# Edits to a minibinder against a Brassica cretica repeat protein

The binder covered a mostly helical surface of the target, where leucines and valines were bordered by polar and charged side chains. The target was the pentacotripeptide-repeat region of a PRORP domain-containing protein from Brassica cretica, and the 78-residue binder met it through helices 1 and 4. All structures and outcomes were computed by comparing predicted complexes, and none was measured.

Target sequence: MLEKGIRQSIDLSTDVVRLLFRSGQKDKAFLVVRLVYENGYLVKMEELIDFLCENRKLVDSAHRLVLFCLENNQMIDISRCNRVIEGLCKRKRHSEAFGLYNELVEIGKHQELSCHVVLRNALEAAGKLEEVKFMSKRMAVLDDCYGLKQGISS

Starting binder: DEDSDEDKEELLRLLLKFFGVFSGDTRVRRELDRAEATARNPEELLKSFAKLFKRYVPPDSKAYELAELFFEIYPDIR

Predicted complex (target, then binder):
């Protein structure tokens, strides 16, 4: 009914959230995101995630925003999820990176092999041996899947 | 400090514009636009918003919920 007004508000709500993050008011930023979503409005989630990933100190906020999207069944491009996982690994937030990876797999989103390598190497450096075994098993399955698809050329 | 004050002023302007749109009430939007055009400083703008909020925003509205977040950011005006 007011769909044009909703599109205009998406830009404004996204700008408000971005400025709240930039000013260090991250809890308020998440409250605005929740309020906007609960009242049937939207923010440009992928633009916010990209903005947050540009600053290493804001990667935790990017992770929290991805989790919000997953909890509310909002679509997120897989490349942004990869970016967050890799950012968490760079911050040595290995358990959180592994947790996010598994949540994405459970909903049917499959990360690129390069993201699997980054995560496994980070887990190995942290001495998380069981998680390394899990990642290696998962990667072997994916490698077999790629082999089958490449063998079936047309 | 000057950068911090500019960021706070920009945040205030963005919040008020968003509030005007989110309210869905053209009187609220128009009154906010008028207040923004006539306020000499951010403190006057905040006071104008507080009056408008009390006058036009029902407690059970979506706009009321957003205004409560606004007052958490600027608590001295409530």
């Amino acid at each position: 009914m007011l769909e044009k007004g909703i599109r205009q508000s998406i830009d404004l709500s996204t700008d408000v959230v971005r400025l709240l993050f930039r000013s260090g008011q991250k809890d308020k930023a998440f409250l605005v995101v929740r309020l906007v979503y609960e009242n049937g409005y939207l923010v440009k989630m992928e633009e916010l995630i990209d903005f947050l990933c540009e600053n290493r100190k804001l990667v935790d906020s990017a992770h929290r925003l991805v989790l919000f999207c997953l909890e509310n069944n909002q679509m997120i491009d897989i490349s942004r999820c990869n970016r967050v996982i890799e950012g968490l690994c760079k911050r040595k937030r290995h358990s959180e990176a592994f947790g996010l990876y598994n949540e994405l797999v459970e909903i049917g989103k499959h990360q690129e092999l390069s993201c699997h390598v980054v995560l496994r190497n980070a887990l190995e450096a942290a001495g998380k041996l069981e998680e390394v075994k899990f990642m290696s098993k998962r990667m072997a399955v994916l490698d077999d899947c790629y082999g089958l698809k490449q063998g079936i050329s047309s | 400090d000057e950068d911090s004050d500019e960021d706070k002023e920009e945040l205030l302007r963005l919040l008020l514009k968003f509030f005007g749109v989110f309210s869905g009430d053209t009187r609220v939007r128009r009154e906010l636009d008028r207040a923004e055009a006539t306020a000499r400083n951010p403190e006057e703008l905040l006071k104008s918003f507080a009056k408008l909020f009390k006058r036009y925003v029902p407690p059970d509205s979506k706009a009321y919920e957003l205004a409560e977040l606004f007052f958490e950011i600027y608590p001295d005006i409530r």

Each candidate was made from the best design so far and compared with it.

## 1. Binder positions 11, 22 and 62

With Leu11→Phe, Phe22→His and Lys62→Asn, predicted binding suffered. Originally, binder Leu11 lay against target Leu19 and Leu20, binder Phe22 against target Asn39 and Tyr41, and binder Lys62 hydrogen-bonded to the backbone of target Asn39. The candidate had no reliable pose, so the cause could not be traced.

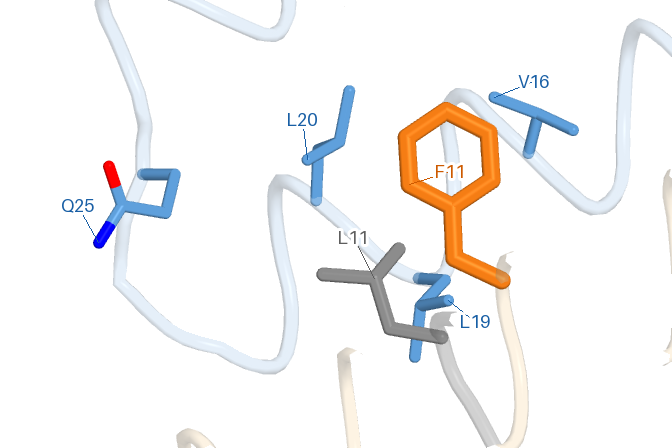
Binder Leu11→Phe near target Val16, Leu19 and Leu20, with the old side chain gray, the new one orange and target residues blue. Throughout, dashed lines are the polar contacts of just the one model drawn; the description keeps to bonds found in a majority of the models.

## 2. Binder positions 56 and 69

With Tyr56→Leu and Leu69→Ile, the binder was expected to bind far more avidly. Binder Ile69 kept the leucine's contacts with target Leu31 and Val32 and added Lys28, suggesting that its branched shape suited this patch. Binder Phe22 also gained target Leu35, and binder Lys62 hydrogen-bonded to target Tyr41. Position 56, in helix 3, made no steady target contact but may have acted through the fold. Both edits were carried forward.

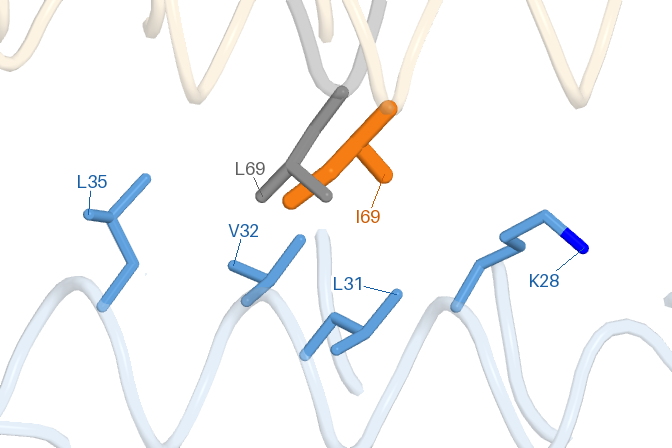
Binder Leu69→Ile near target Lys28, Leu31, Val32 and Leu35.

## 3. Binder positions 65 and 76

Glu65→Gln with Asp76→Glu was predicted to be about indistinguishable from the best design so far. Binder Gln65 still touched target Leu35 and removed a like-charge pairing with target Glu38, to no evident benefit. Loop position 76 had no steady contact before or after. Neither edit was kept.

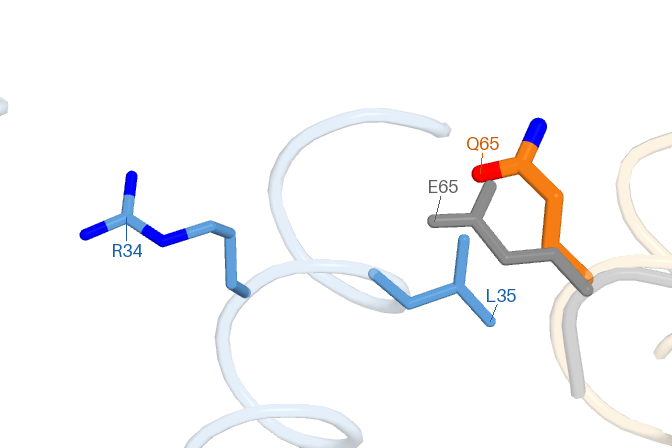
Binder Glu65→Gln near target Arg34 and Leu35.

## 4. Binder positions 62 and 69

Carrying Lys62→Arg and Ile69→Phe, the binder was predicted to attach less firmly. Binder Arg62 hydrogen-bonded to target Asn39 in place of Tyr41. Binder Phe69 held target Leu31 and Val32 but lost Lys28, while binder Phe22 and Glu65 left target Leu35. A new salt bridge between binder Asp7 and target Arg22 apparently did not compensate.

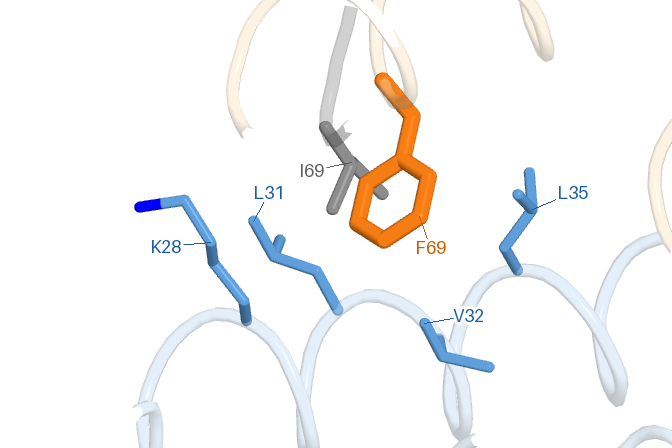
Binder Ile69→Phe near target Lys28, Leu31, Val32 and Leu35.

## 5. Binder positions 62, 65 and 76

For Lys62→Leu, Glu65→Gln and Asp76→Glu, the prediction was greatly reduced binding. The last two edits had been neutral in candidate 3, which implicated Leu62. This leucine touched target Leu35, Asn39 and Tyr41, but its side chain could not hydrogen-bond. Binder Phe18 also lost target Val16 and Val36, suggesting a shift in helix 1.

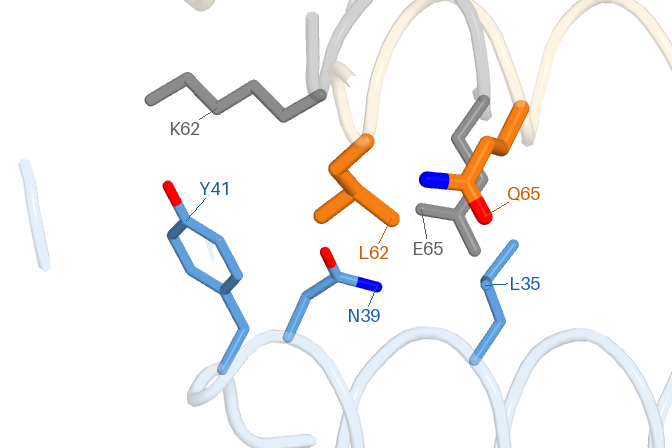
Binder Lys62→Leu and Glu65→Gln near target Leu35, Asn39 and Tyr41, with the old binder laid onto the new pose.

## 6. Binder positions 11 and 22

When Leu11→Tyr and Phe22→His were introduced, predicted affinity fell sharply. No dependable pose remained. Binder Leu11 had touched target Leu19, and binder Phe22 target Leu35, Asn39 and Tyr41. As in candidate 1, either a bulky ring at 11 or a smaller, more polar ring at 22 could have been responsible.

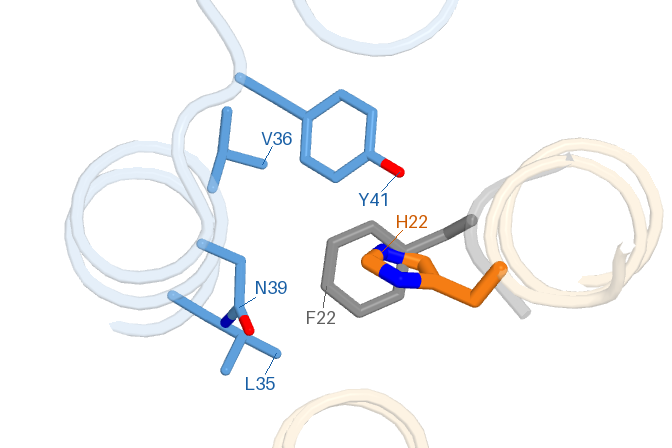
Binder Phe22→His near target Leu35, Val36, Asn39 and Tyr41, with the candidate laid onto the earlier design's pose.

## 7. Binder positions 11 and 65

With Leu11→Val and Glu65→Gln, predicted binding was essentially unaffected. Binder Val11 still reached target Leu19, so a smaller aliphatic side chain seemed sufficient, and binder Gln65 again kept target Leu35. The edits were not retained.

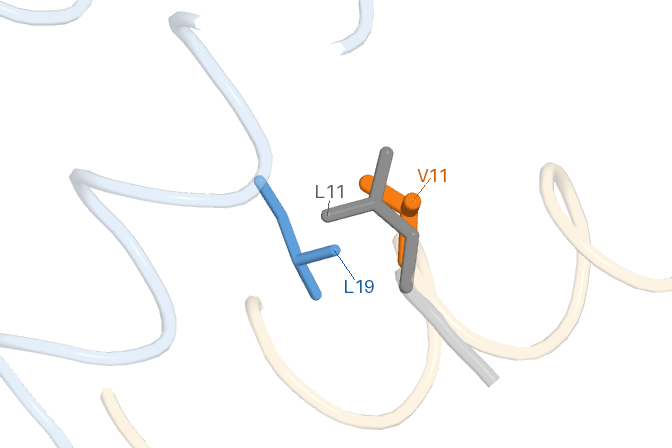
Binder Leu11→Val near target Leu19.

## 8. Binder positions 5, 6 and 27

With Asp5→Glu, Glu6→Arg and Arg27→Glu, the binder was expected to bind much as before. None of these positions in helices 1 and 2 steadily touched the target. Binder Asp7 and Glu10 gained salt bridges to target Arg22, while binder Leu14 lost target Val16. The best design so far was unchanged.

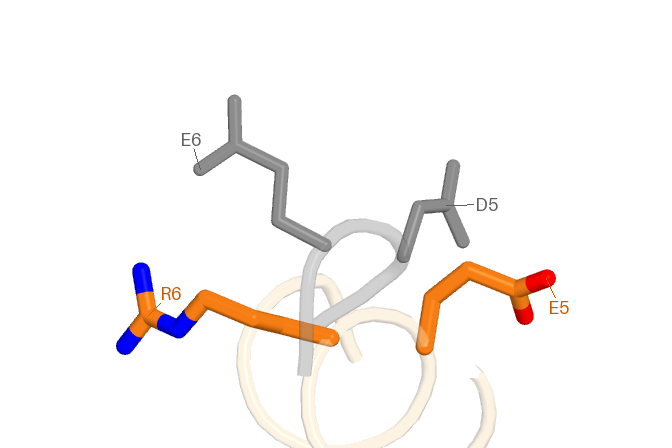
Binder Asp5→Glu and Glu6→Arg, with no target residue close enough to be drawn.

## 9. Binder positions 15, 62 and 72

Leu15→Ile, Lys62→Met and Glu72→Arg gave a far looser predicted complex, with no trustworthy pose. Binder Leu15 had touched target Val16. Binder Met62 could not reproduce the lysine's hydrogen bond to target Tyr41, and binder Arg72 put a positive charge where glutamate had met target Lys28. Any of these changes might have contributed.

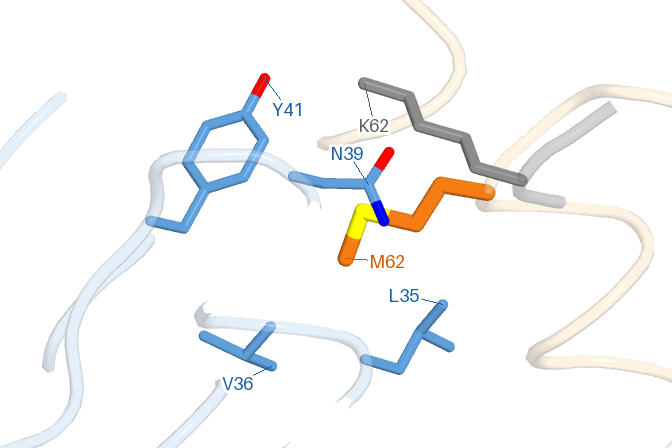
Binder Lys62→Met near target Leu35, Val36, Asn39 and Tyr41.

## 10. Binder positions 11 and 14

Carrying Leu11→Asn and Leu14→Phe, the binder was modelled as attaching less firmly. Binder Asn11 still met target Leu19, though an amide is a poor partner for leucine. Binder Phe14 added target Leu12 to its contacts with Asp15 and Val16, while binder Lys17 lost that same leucine and binder Phe18 lost target Val36. The larger ring may have displaced its neighbors.

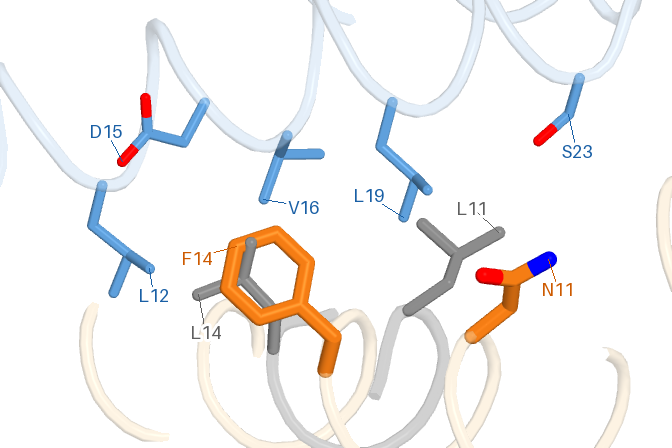
Binder Leu11→Asn and Leu14→Phe near target Leu12, Asp15, Val16 and Leu19.

## 11. Binder positions 14, 17 and 73

For Leu14→Asn, Lys17→Leu and Ile73→Ala, the prediction was much weaker binding. Binder Leu14 had touched target Asp15 and Val16, binder Lys17 target Leu12, and binder Ile73 target Leu20 and Lys28. Added polarity at 14 or lost nonpolar surface at 73 may have mattered, but the pose was too uncertain to tell.

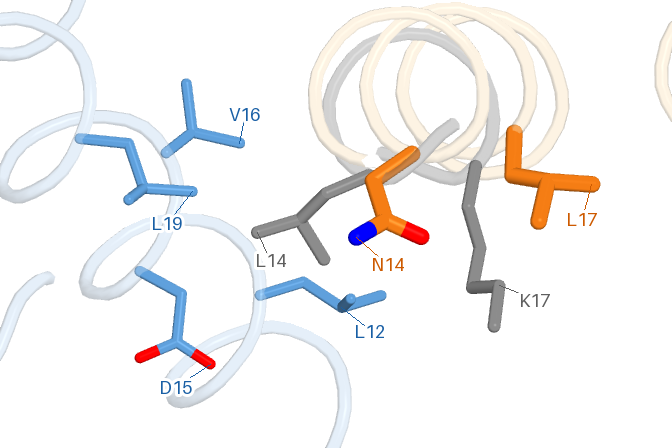
Binder Leu14→Asn and Lys17→Leu near target Leu12, Asp15, Val16 and Leu19, with the candidate laid onto the earlier design's pose.

## 12. Binder positions 15, 18 and 22

When Leu15→Phe, Phe18→Ile and Phe22→Tyr were introduced, computed affinity dropped steeply. No credible pose emerged. Binder Phe18 had spanned target Leu12, Ser13, Val16 and Val36, a reach that isoleucine probably lacked. A ring at 15 or a hydroxyl at 22 might also have crowded the interface.

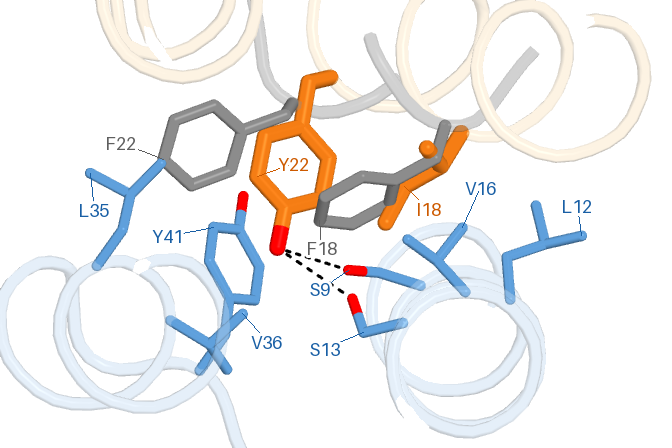
Binder Phe18→Ile and Phe22→Tyr near target Leu12, Ser13, Val16, Leu35, Val36 and Tyr41.

## 13. Binder positions 65 and 69

With Glu65→Lys and Ile69→Met, predicted binding suffered greatly. Although opposite in charge to target Glu38, binder Lys65 made no steady contact and lost target Leu35. Binder Met69 kept target Lys28 and Val32 but lost Leu31. Both edits thus appeared to thin the nonpolar packing along helix 4.

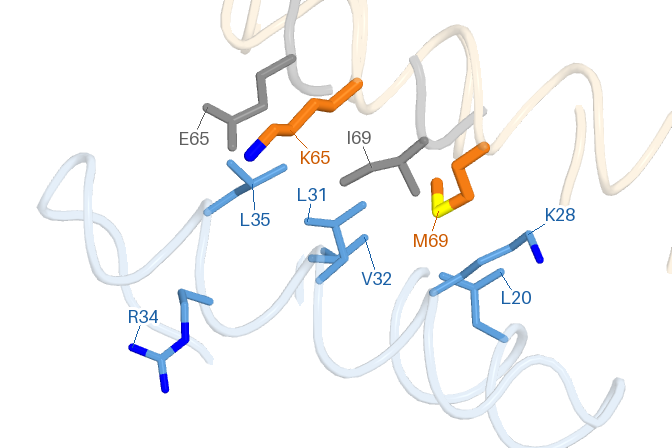
Binder Glu65→Lys and Ile69→Met near target Lys28, Leu31, Val32 and Leu35.

## 14. Binder positions 15 and 22

With Leu15→Met and Phe22→Ile, the binder was expected to bind far less avidly. Binder Met15 still touched target Val16, but binder Ile22 retained only target Tyr41, losing Leu35 and Asn39. Binder Leu14 and Phe18 left target Val16, and binder Lys62 lost its hydrogen bond. This suggested that position 22 needed a broad ring, although the edits were not separated.

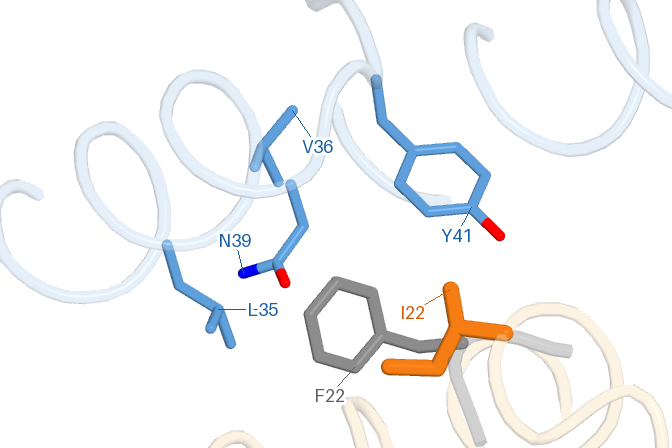
Binder Phe22→Ile near target Leu35, Val36, Asn39 and Tyr41.

## 15. Binder positions 11, 66 and 69

Leu11→Phe, Leu66→Glu and Ile69→Leu gave a much looser predicted complex, whose pose was unresolved. Binder Glu66 placed a charge where leucine had rested on target Leu35, a likely penalty. The candidate also repeated the ring at 11 and undid one edit from candidate 2, so the cause remained ambiguous.

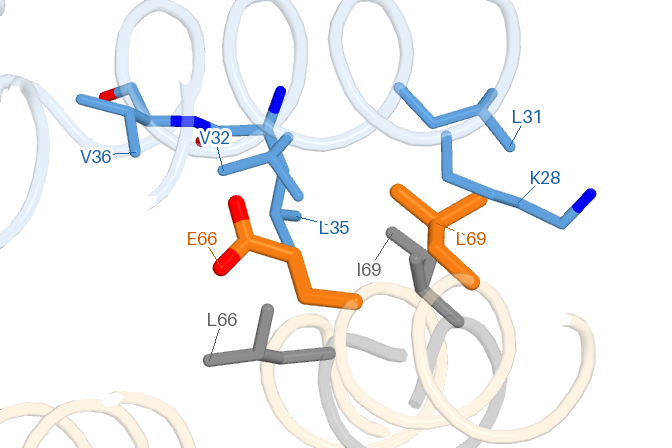
Binder Leu66→Glu and Ile69→Leu near target Lys28, Leu31, Val32 and Leu35, with the candidate laid onto the earlier design's pose.

## 16. Binder positions 14, 15 and 72

Carrying Leu14→Ala, Leu15→Ala and Glu72→Pro, the binder was predicted to attach more firmly. The leucines had both pressed on target Val16, which the alanines only grazed, and binder Pro72 kept the contact with target Lys28. The unedited binder Phe70 now reached target Val16, Leu20 and Val32. Smaller side chains may have made room for its ring, or proline may have reshaped helix 4. All three edits were carried forward.

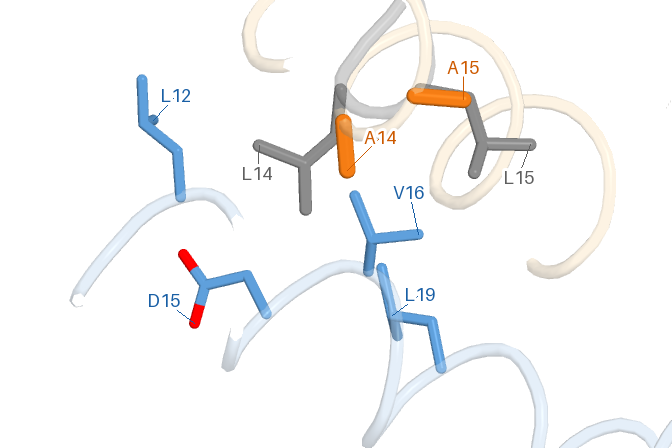
Binder Leu14→Ala and Leu15→Ala near target Leu12, Asp15, Val16 and Leu19.

## 17. Binder positions 14, 18 and 65

For Ala14→Leu, Phe18→Ala and Glu65→Gln, the prediction was greatly reduced binding. No reliable pose was found. The edits restored bulk beside target Val16 and removed the binder ring that had covered target Leu12, Ser13 and Val36. Gln65, tolerated earlier, was the least likely cause.

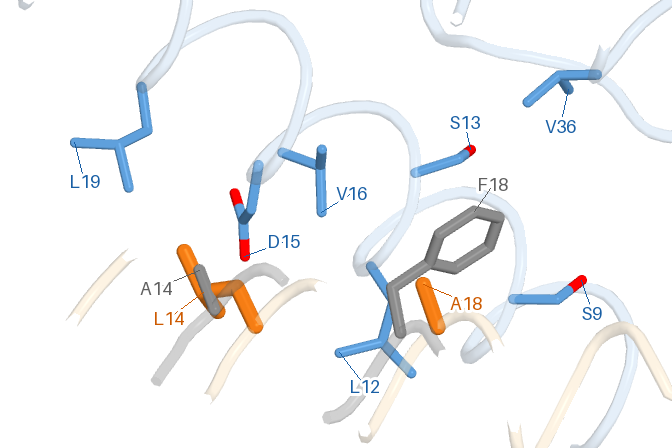
Binder Ala14→Leu and Phe18→Ala near target Leu12, Ser13, Val16, Leu19 and Val36.

## 18. Binder positions 10, 15 and 17

When Glu10→Arg, Ala15→Leu and Lys17→Leu were introduced, predicted affinity fell sharply. The pose was again uncertain. Binder Glu10 had formed a salt bridge with target Arg22, which an arginine would probably repel. Binder Leu15 may have crowded Phe70 of the same chain, and the effect of replacing binder Lys17 beside target Leu12 was not isolated.

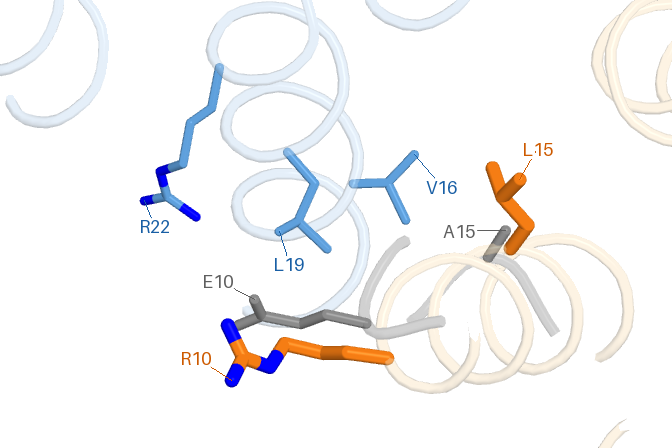
Binder Glu10→Arg and Ala15→Leu near target Val16, Leu19 and Arg22.

## Overall best design

Candidate 16 was the overall best, with a confidently modelled interface and far stronger predicted binding than the start. It carried Leu14→Ala, Leu15→Ala, Tyr56→Leu, Leu69→Ile and Glu72→Pro.

Final binder: DEDSDEDKEELLRAALKFFGVFSGDTRVRRELDRAEATARNPEELLKSFAKLFKRLVPPDSKAYELAEIFFPIYPDIR

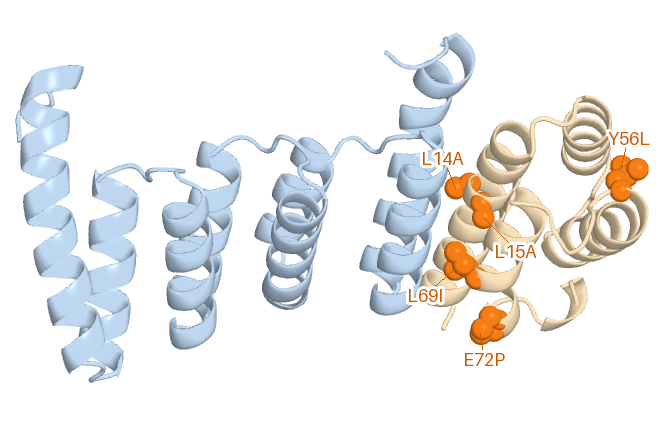
The final complex, with the target pale blue, the binder pale orange and side chains that differ from the start as orange spheres.

## What the target wants from a binder

The predictions favored well-fitted nonpolar packing, though most preferences were inferred from combined edits. On binder helix 1, they favored Phe18 against target Leu12, Ser13 and Val36, Phe22 against target Leu35, Asn39 and Tyr41, and leucine or valine at 11 against target Leu19. The best design paired alanines at 14 and 15 with binder Phe70 on target Val16, Leu20 and Val32.

On binder helix 4, they favored Leu66 against target Leu35 and Ile69 against target Lys28, Leu31 and Val32, with Pro72 and Ile73 also meeting target Lys28. At the polar margins, they favored binder Lys62 beside target Asn39 and binder Glu10 opposite target Arg22. Position 65 accepted glutamate or glutamine.

The clearest substitution to avoid was leucine at binder position 62. The predictions also weighed against replacing Phe18 or Phe22, placing a ring or an amide at 11, enlarging 14 or 15, and introducing a charge at 66 against target Leu35.